# Side-chain changes in a minibinder against a ribosomal-protein-alanine N-acetyltransferase

The target is ribosomal-protein-alanine N-acetyltransferase from Mucilaginibacter.

Target sequence: MHILNTDRLGLRGLLESDAPQILALRSNAEVNKHLDRAANTTVDEALSFIKKIEAIVGNNEGFYWAITLKDQDDLIGTICYWNLNAANKSAEIGYELHPDYQGQGFMQEAISAVLAFGFNDQHFELITACPKQGNESSVKLLKKTGFSLTGDFTDTETGSTYLDFRMNKADYLKGLS

Starting binder sequence: MADPGDESPEQNLRLHFAQFMARYKGKLSDADHAEFRRRLEEAGEEYPDDSAGLSKRMNELEAEFEARFRR

The two are predicted to dock like this:
């Protein structure tokens, strides 16, 4: 378990008690708008997701955080590393934030903490992010946090195009100035 | 964005292949393209219901091919 803190946020492991907030997040049409996933519709589906994530984290196959406001326990979003590649020390970052908390700089703050963890604590050499084309808020956020757009790719079955954003360790260190 | 709980092995294979090809556009010979595709297909057969294991194997393959391009 890796706990991170920022000026306004706590980043902690998922708990089964997060199931109502996970359901609120994963059932939300605006949150799911740019994701290729089935929406959760019940608390039991949210609990199943939490248990799946606990297993993935327990097998050292990813990192997953609940985002909370520092003075509150309720989950308002999630942030994770997945697609870990030990051979080239890379990971893919993923994140979601409930619409009520968007537009306030919270996800930028969370990403900054998670980047520091990835590059400094986990010694990653490359972090990638792959939002769908058209996810303008995510694209703006990634550019603002220092990721560079390096290409795109398309899922030939769904027709969805994804943007390929990257940040290497040198880019991260430059951004600290 | 997608996370480790959302991706099927088949989608994982398609996206990883598409992403690799985009990264090395113009640098991949026909022989390298055919070999990478074949080996990704073999990995998919080896891990038919293990998306995380498939991802790990595919990332190992990508690193191997990246080393070829640096020579």
């Amino acid at each position: 378990m890796h706990i991170l803190n920022t000026d306004r946020l706590g980043l902690r492991g998922l708990l089964e008690s997060d199931a109502p907030q996970i359901l609120a997040l994963r059932s939300n049409a605006e949150v799911n708008k740019h994701l290729d996933r089935a929406a959760n519709t019940t608390v039991d589906e949210a609990l199943s997701f939490i248990k799946k994530i606990e297993a993935i984290v327990g097998n050292n196959e990813g990192f997953y955080w609940a985002i909370t406001l520092k003075d509150q326990d309720d989950l308002i979003g999630t942030i994770c590393y997945w697609n870990l590649n030990a051979a080239n020390k890379s990971a893919e970052i993923g994140y979601e934030l409930h619409p009520d908390y968007q537009g306030q700089g919270f996800m930028q703050e969370a990403i900054s903490a998670v980047l520091a963890f990835g590059f400094n604590d986990q010694h990653f050499e490359l972090i990638t992010a792959c939002p769908k084309q058209g996810n303008e808020s995510s694209v703006k956020l990634l550019k603002k946090t220092g990721f560079s757009l390096t290409g795109d790719f398309t899922d030939t079955e769904t027709g969805s195009t994804y943007l390929d954003f990257r940040m290497n360790k040198a880019d991260y260190l430059k951004g600290l100035s | 964005m997608a996370d480790p709980g959302d991706e099927s092995p088949e989608q994982n294979l398609r996206l990883h292949f598409a992403q690799f090809m985009a990264r090395y556009k113009g640098k991949l010979s026909d022989a390298d393209h055919a070999e990478f595709r074949r080996r990704l297909e073999e990995a998919g057969e080896e891990y038919p219901d293990d998306s995380a294991g498939l991802s790990k194997r595919m990332n190992e393959l990508e690193a191997e091919f990246e080393a070829r391009f640096r020579r």

All structures and binding outcomes described here are predicted by computation, and none has been measured.

## Candidate 1: p.Ala2Arg

Binder Ala2, in the N-terminal strand, rests against target Trp82. The change to arginine is predicted to be beneficial, and this candidate becomes the running best. Arg2 still meets Trp82, but also reaches target Tyr162 and forms a salt bridge with target Glu92. Its length and positive charge probably suit this mixed aromatic and acidic site.

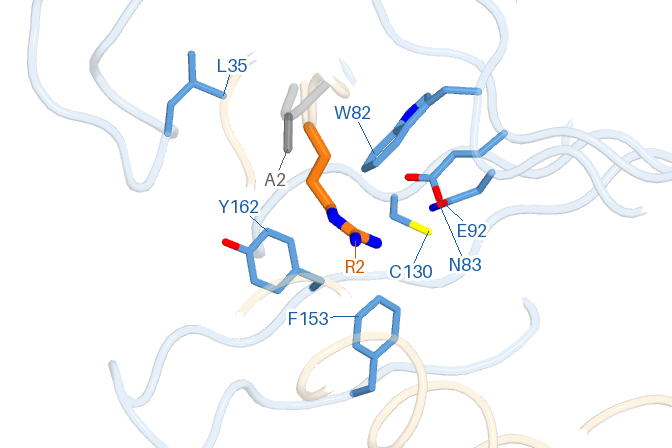
The p.Ala2Arg change, with the old side chain in gray, the new one in orange, and target residues including Trp82, Glu92 and Tyr162 in blue. The close-ups each come from a single predicted structure, whose polar contacts are dashed; the text goes by what most predictions agree on, which may be fewer bonds.

## Candidate 2: p.Arg2Tyr

Tyrosine replaces binder Arg2, which contacts target Trp82, Glu92 and Tyr162. The predicted effect is negative, so arginine stays. The ring only grazes Trp82 and other nearby target residues, apparently replacing neither the packing nor the salt bridge.

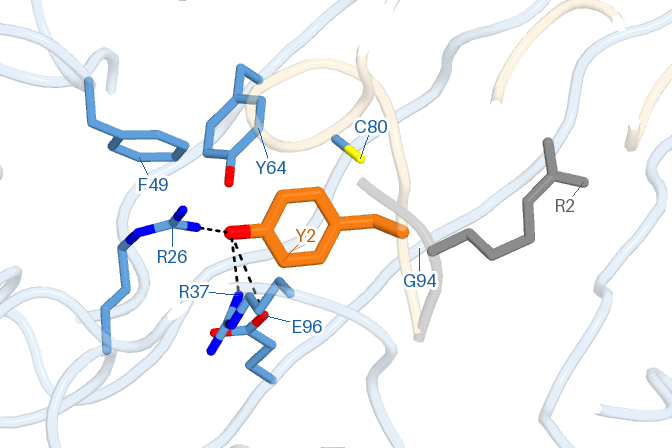
The p.Arg2Tyr change with target Arg37, Gly94 and Glu96.

## Candidate 3: p.Arg14Asn

Arg14, in the binder's first helix, forms a salt bridge with target Asp155 and lies against target Glu157. Asparagine here is predicted to be severely damaging and is dropped. The candidate cannot be placed reliably on the target, so its contacts are uncertain. Losing a positive charge beside an acidic patch is a plausible cause.

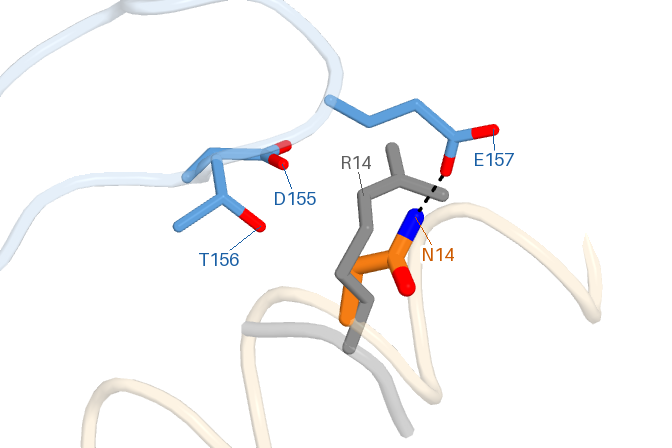
The p.Arg14Asn change with target Asp155, Thr156 and Glu157.

## Candidate 4: p.Gly5Asp

Binder Gly5, a loop residue whose backbone hydrogen-bonds to target Lys52, becomes aspartate. The change is predicted to be deleterious, and glycine is kept. Asp5 preserves the bond and packs against target Phe49 and Lys52, but binder Asp3 loses its contacts with target Phe49 and Tyr64. A side chain here seems to displace the neighboring strand.

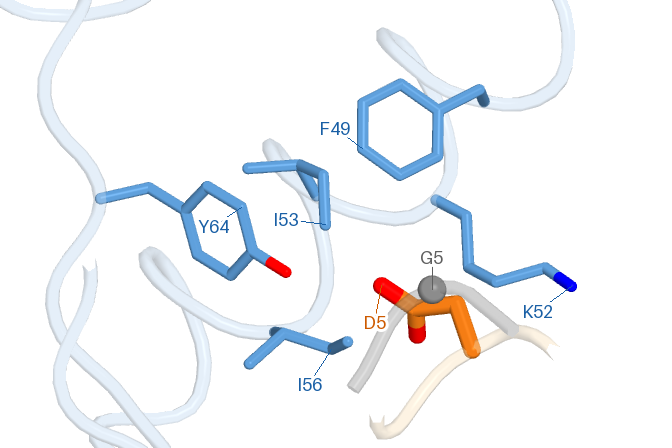
The p.Gly5Asp change with target Phe49, Lys52 and Tyr64.

## Candidate 5: p.Arg14His

Histidine takes the place of binder Arg14, the partner of target Asp155 and Glu157. The predicted effect is strongly negative, leaving the running best unchanged. His14 touches and hydrogen-bonds to Glu157 but makes no salt bridge with Asp155. Like asparagine, histidine is shorter than arginine and largely uncharged, which suggests that polarity alone is insufficient here.

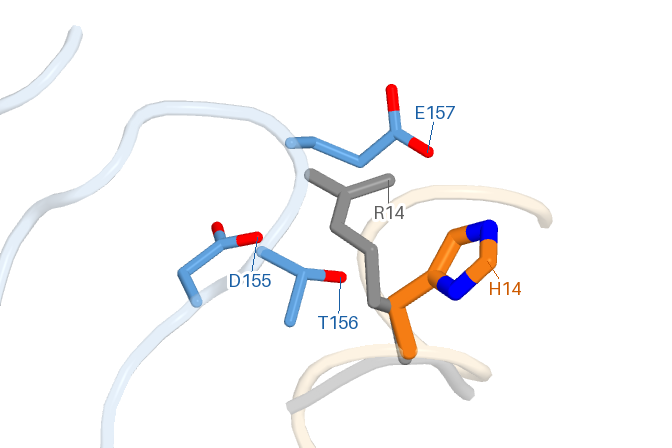
The p.Arg14His change with target Asp155, Thr156 and Glu157.

## Candidate 6: p.Phe69Val

Phe69, in the binder's C-terminal loop, has no persistent contact with the target. Valine is predicted to be advantageous and joins Arg2 in the running best. Val69 makes no lasting contact either, so the interface does not explain the gain.

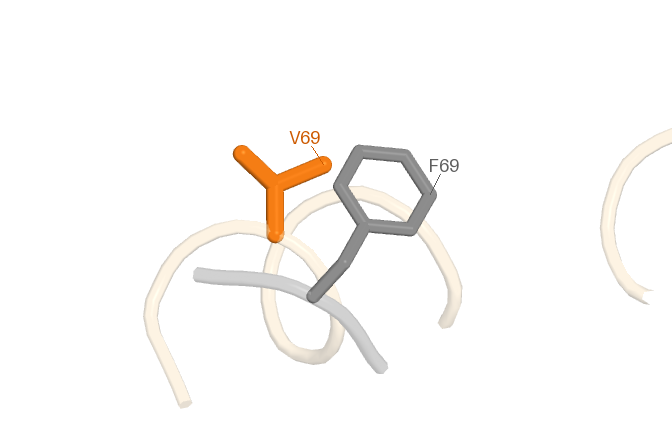
The p.Phe69Val change, with no target residue near enough to draw.

## Candidate 7: p.Met1Ser

Serine replaces binder Met1, which nestles among target Gly94, Tyr95, Ala129, Cys130 and Pro131. The change is predicted to be neutral and is not carried forward. Ser1 gives up that packing for a hydrogen bond to the backbone of target Tyr95, which may offset the loss.

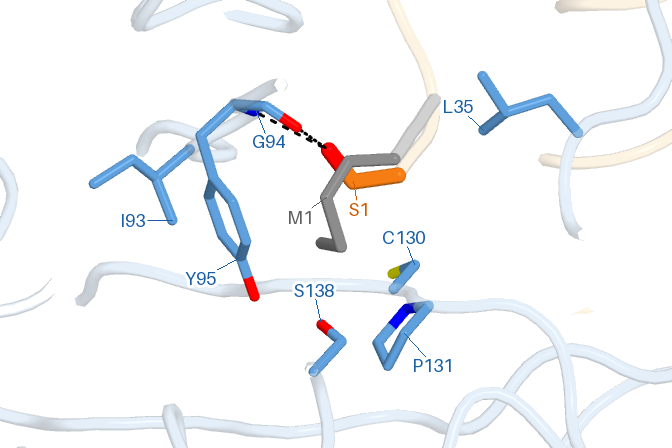
The p.Met1Ser change with target Gly94, Tyr95, Cys130 and Pro131.

## Candidate 8: p.Gly5Pro

Binder Gly5, with its backbone bond to target Lys52, is changed to proline. The predicted effect is negative, and the running best stands. Pro5 keeps the bond and meets target Phe49, Ile53 and Tyr64, while binder Asp3 leaves Phe49 and Tyr64 and engages target Arg26 and Arg37. Both aspartate and proline disturb Asp3, so glycine probably supplies room or a backbone shape that they cannot.

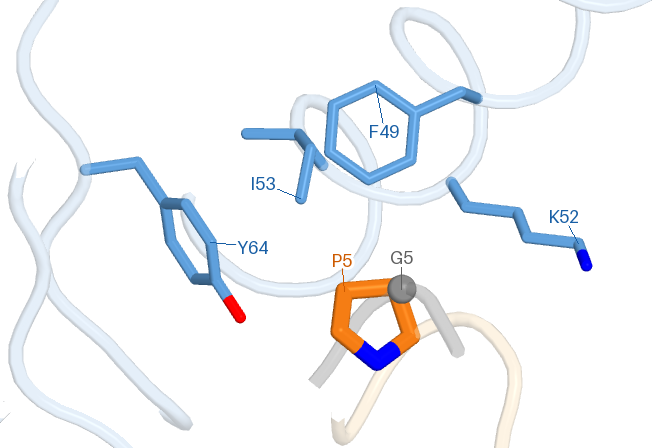
The p.Gly5Pro change with target Phe49, Lys52, Ile53 and Tyr64.

## Candidate 9: p.Arg23Met

In the running best, Arg23 of the binder's first helix lies against target Arg166, bringing like charges together. Methionine is predicted to be tolerated, without gain, and is not adopted. Met23 only brushes Arg166, so reduced repulsion may be balanced by poorer packing.

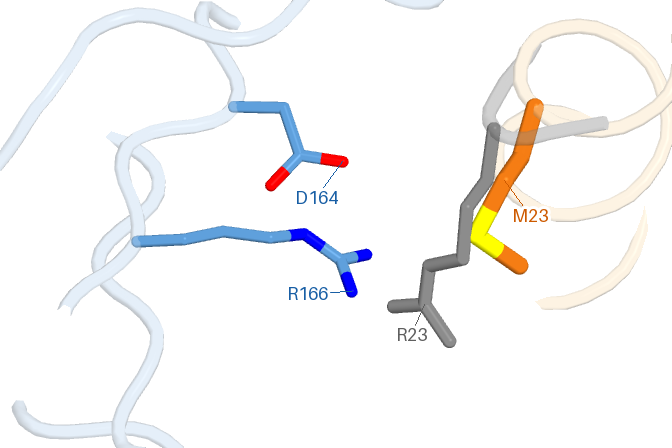
The p.Arg23Met change with target Asp164 and Arg166.

## Candidate 10: p.Arg23Asp

Aspartate reverses the charge of binder Arg23 beside target Arg166. This change is predicted to be neutral, so arginine remains. Asp23 forms a salt bridge with Arg166 but also approaches target Asp164. Because the patch carries both charges, attraction and repulsion may roughly cancel.

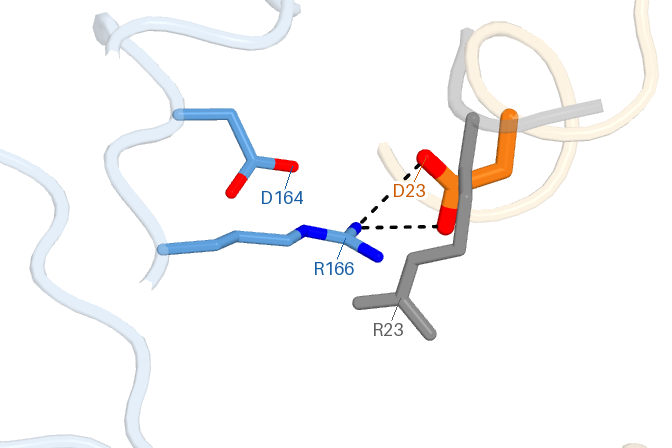
The p.Arg23Asp change with target Asp164 and Arg166.

## Candidate 11: p.Gln19Trp

Binder Gln19, in the first helix, leans on target Phe153 and hydrogen-bonds to target Asp164. With tryptophan the predicted effect is negligible, and glutamine is retained. Trp19 reproduces both interactions, so its extra bulk appears to add little. A new salt bridge between binder Arg14 and target Glu157 brings no evident benefit.

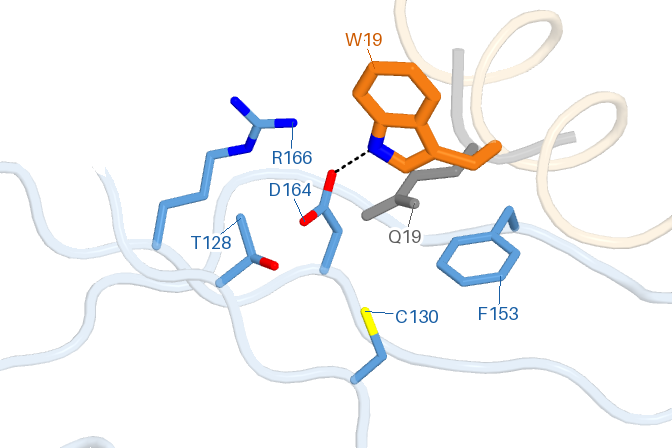
The p.Gln19Trp change with target Phe153 and Asp164.

## Candidate 12: p.Arg2Glu

Glutamate replaces binder Arg2, which pairs with target Glu92 and lies against target Trp82 and Tyr162. The change is predicted to be highly deleterious and is discarded. Glu2 holds on to Trp82 but loses the other partners, and it hydrogen-bonds to the backbone of target Asp36, close to that residue's negative charge. Repulsion in an acidic site probably compounds the loss of the salt bridge.

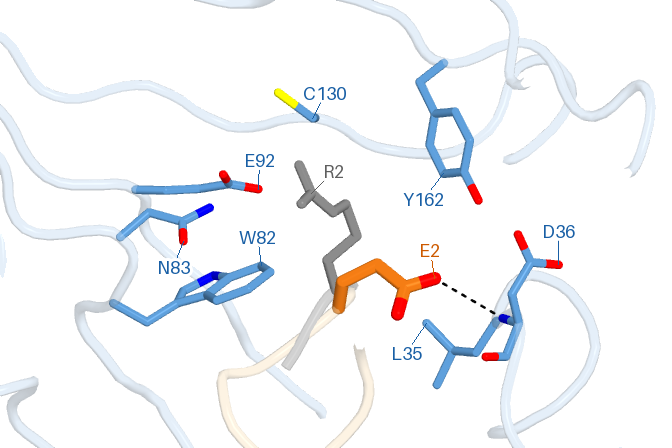
The p.Arg2Glu change with target Asp36, Trp82, Glu92 and Tyr162.

## Candidate 13: p.Arg23Tyr

Binder Arg23, next to the like-charged target Arg166, becomes tyrosine. The predicted effect is strongly positive, and Tyr23 enters the running best alongside Arg2 and Val69. Tyr23 packs against target Thr150 and Arg166, and binder His16 gains contact with target Asn83. Since methionine and aspartate bring no gain, removing the positive charge seems insufficient. A broad, uncharged ring probably supplies packing without repulsion.

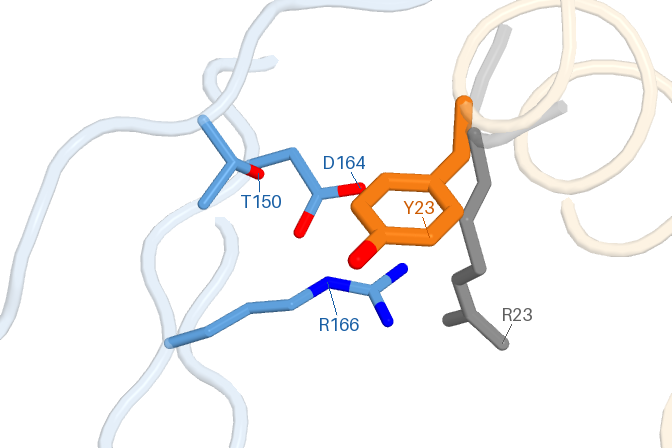
The p.Arg23Tyr change with target Thr150, Asp164 and Arg166.

## Candidate 14: p.Gln19Asn

Asparagine shortens binder Gln19, which now touches target Phe153 and Asp164 and hydrogen-bonds to the latter. The change is predicted to be neutral and is not kept. Asn19 retains the Phe153 contact and the hydrogen bond, which may be all this position requires. Binder Tyr23 loses touch with target Thr150, suggesting that this contact is dispensable.

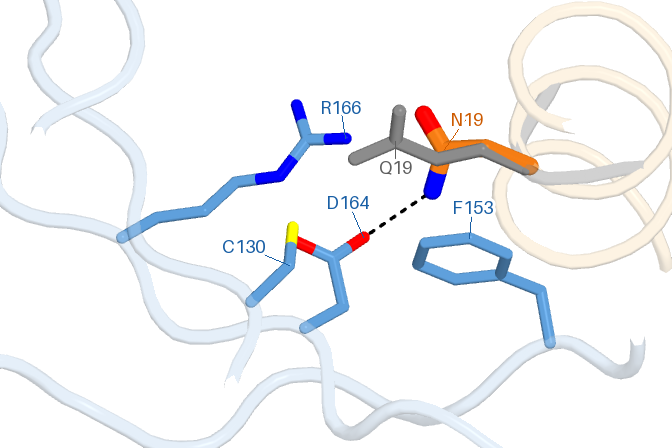
The p.Gln19Asn change with target Phe153 and Asp164.

## Candidate 15: p.Asn12Ser

Asn12, in the binder's first helix, hydrogen-bonds to target Asn83. Serine is predicted to be tolerated but no better, so asparagine stays. Ser12 loses the bond and only skims target Trp82. The bond probably contributes little, as is common when water can satisfy the same groups.

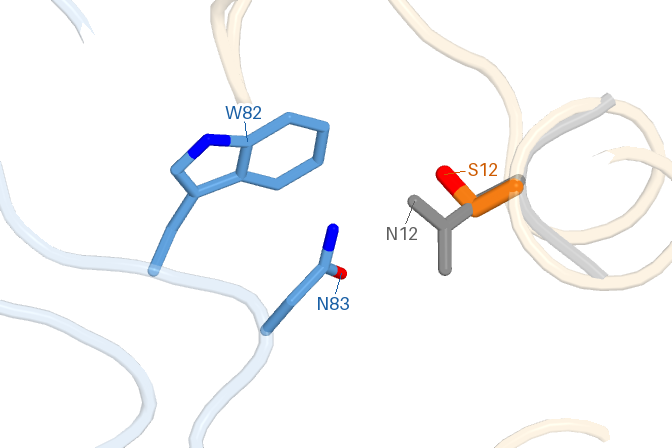
The p.Asn12Ser change with target Trp82 and Asn83.

## Candidate 16: p.His16Ile

Binder His16, one helical turn further along, rests on target Asn83 and is exchanged for isoleucine. The predicted effect is negligible, and the running best is unchanged. Ile16 scarcely reaches Asn83, binder Asn12 replaces binder Glu7 against target Trp82, and binder Tyr23 again leaves target Thr150. These contacts appear able to shift at little cost.

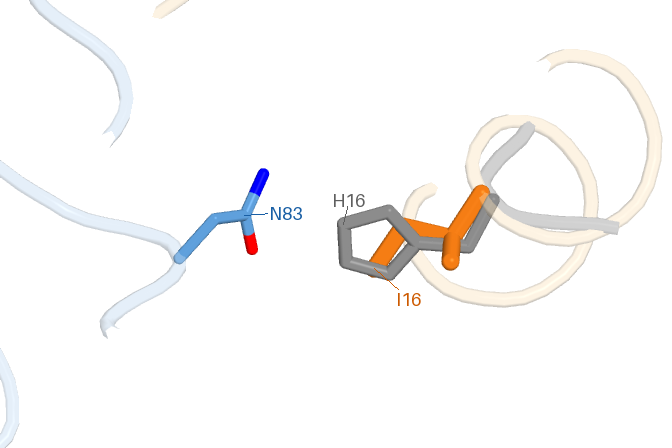
The p.His16Ile change with target Asn83.

## Candidate 17: p.Asn12Thr

Threonine replaces binder Asn12, the hydrogen-bond partner of target Asn83. The change is predicted to be neutral and is set aside. Thr12 makes only glancing contact with target Trp82 and Asn83, while the backbone of binder Glu7 gains a hydrogen bond to target Lys52. As with serine, the bond to Asn83 seems optional.

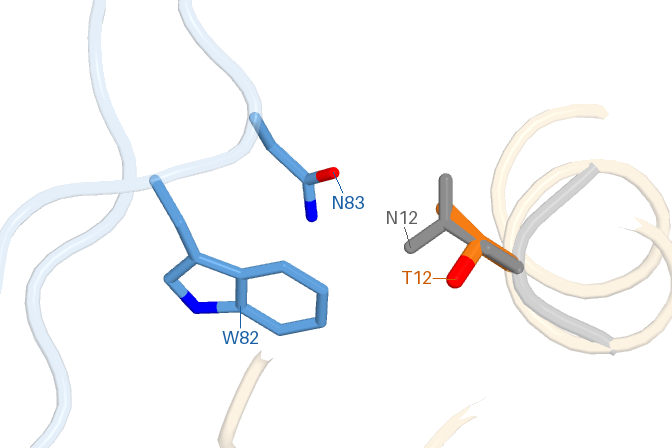
The p.Asn12Thr change with target Trp82 and Asn83.

## Candidate 18: p.Arg2Ile

Binder Arg2, in contact with target Trp82, Glu92 and Tyr162, becomes isoleucine. This is predicted to be damaging, so arginine is retained. Like the original alanine, Ile2 packs only against Trp82. Hydrophobic contact there apparently cannot replace arginine's reach and charge.

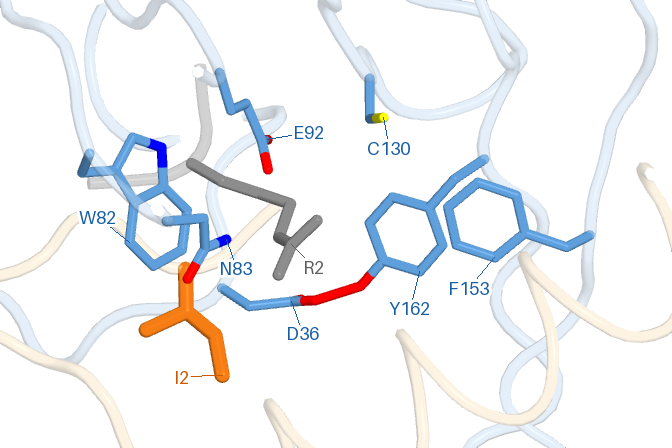
The p.Arg2Ile change with target Trp82, Glu92 and Tyr162.

## The final design

The overall best is candidate 13, which carries p.Ala2Arg/p.Arg23Tyr/p.Phe69Val. Relative to the start, the predicted effect is strongly positive, and the interface is modelled with confidence.

Final binder sequence: MRDPGDESPEQNLRLHFAQFMAYYKGKLSDADHAEFRRRLEEAGEEYPDDSAGLSKRMNELEAEFEARVRR

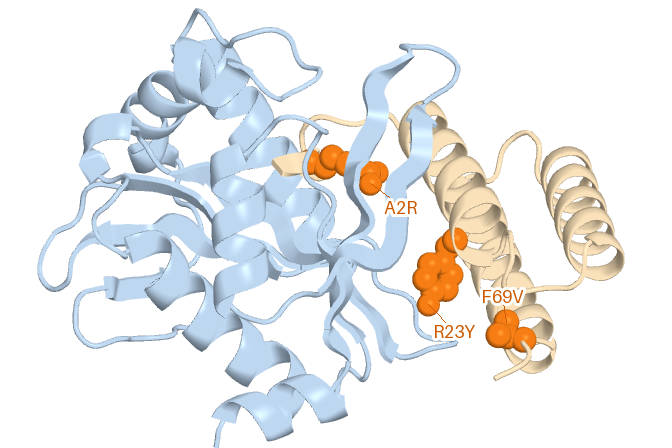
The final complex, with the target in pale blue, the binder in pale orange, and side chains that differ from the start as orange spheres.

## What this target wants from a binder

The predictions favor long, positively charged side chains at binder positions 2 and 14. Arg2 pairs with target Glu92 while lying against target Trp82 and Tyr162, and Arg14 pairs with target Asp155. At binder position 23, which faces the mixed charges of target Asp164 and Arg166, they favor the uncharged aromatic ring of tyrosine. Glycine is preferred at binder position 5, probably because it lets binder Asp3 stay against target Phe49 and Tyr64. Valine is favored over phenylalanine at binder position 69, for reasons the contacts do not reveal.

Binder position 19 accepts glutamine, asparagine or tryptophan, each of which touches target Phe153 and hydrogen-bonds to target Asp164. Binder positions 1, 12 and 16 also tolerate the changes tried.

The predictions most strongly disfavor an acidic residue at binder position 2 and a shorter, uncharged one at position 14. They also weigh against tyrosine or isoleucine at position 2, and against aspartate or proline at position 5, where new contacts come at a neighbor's expense.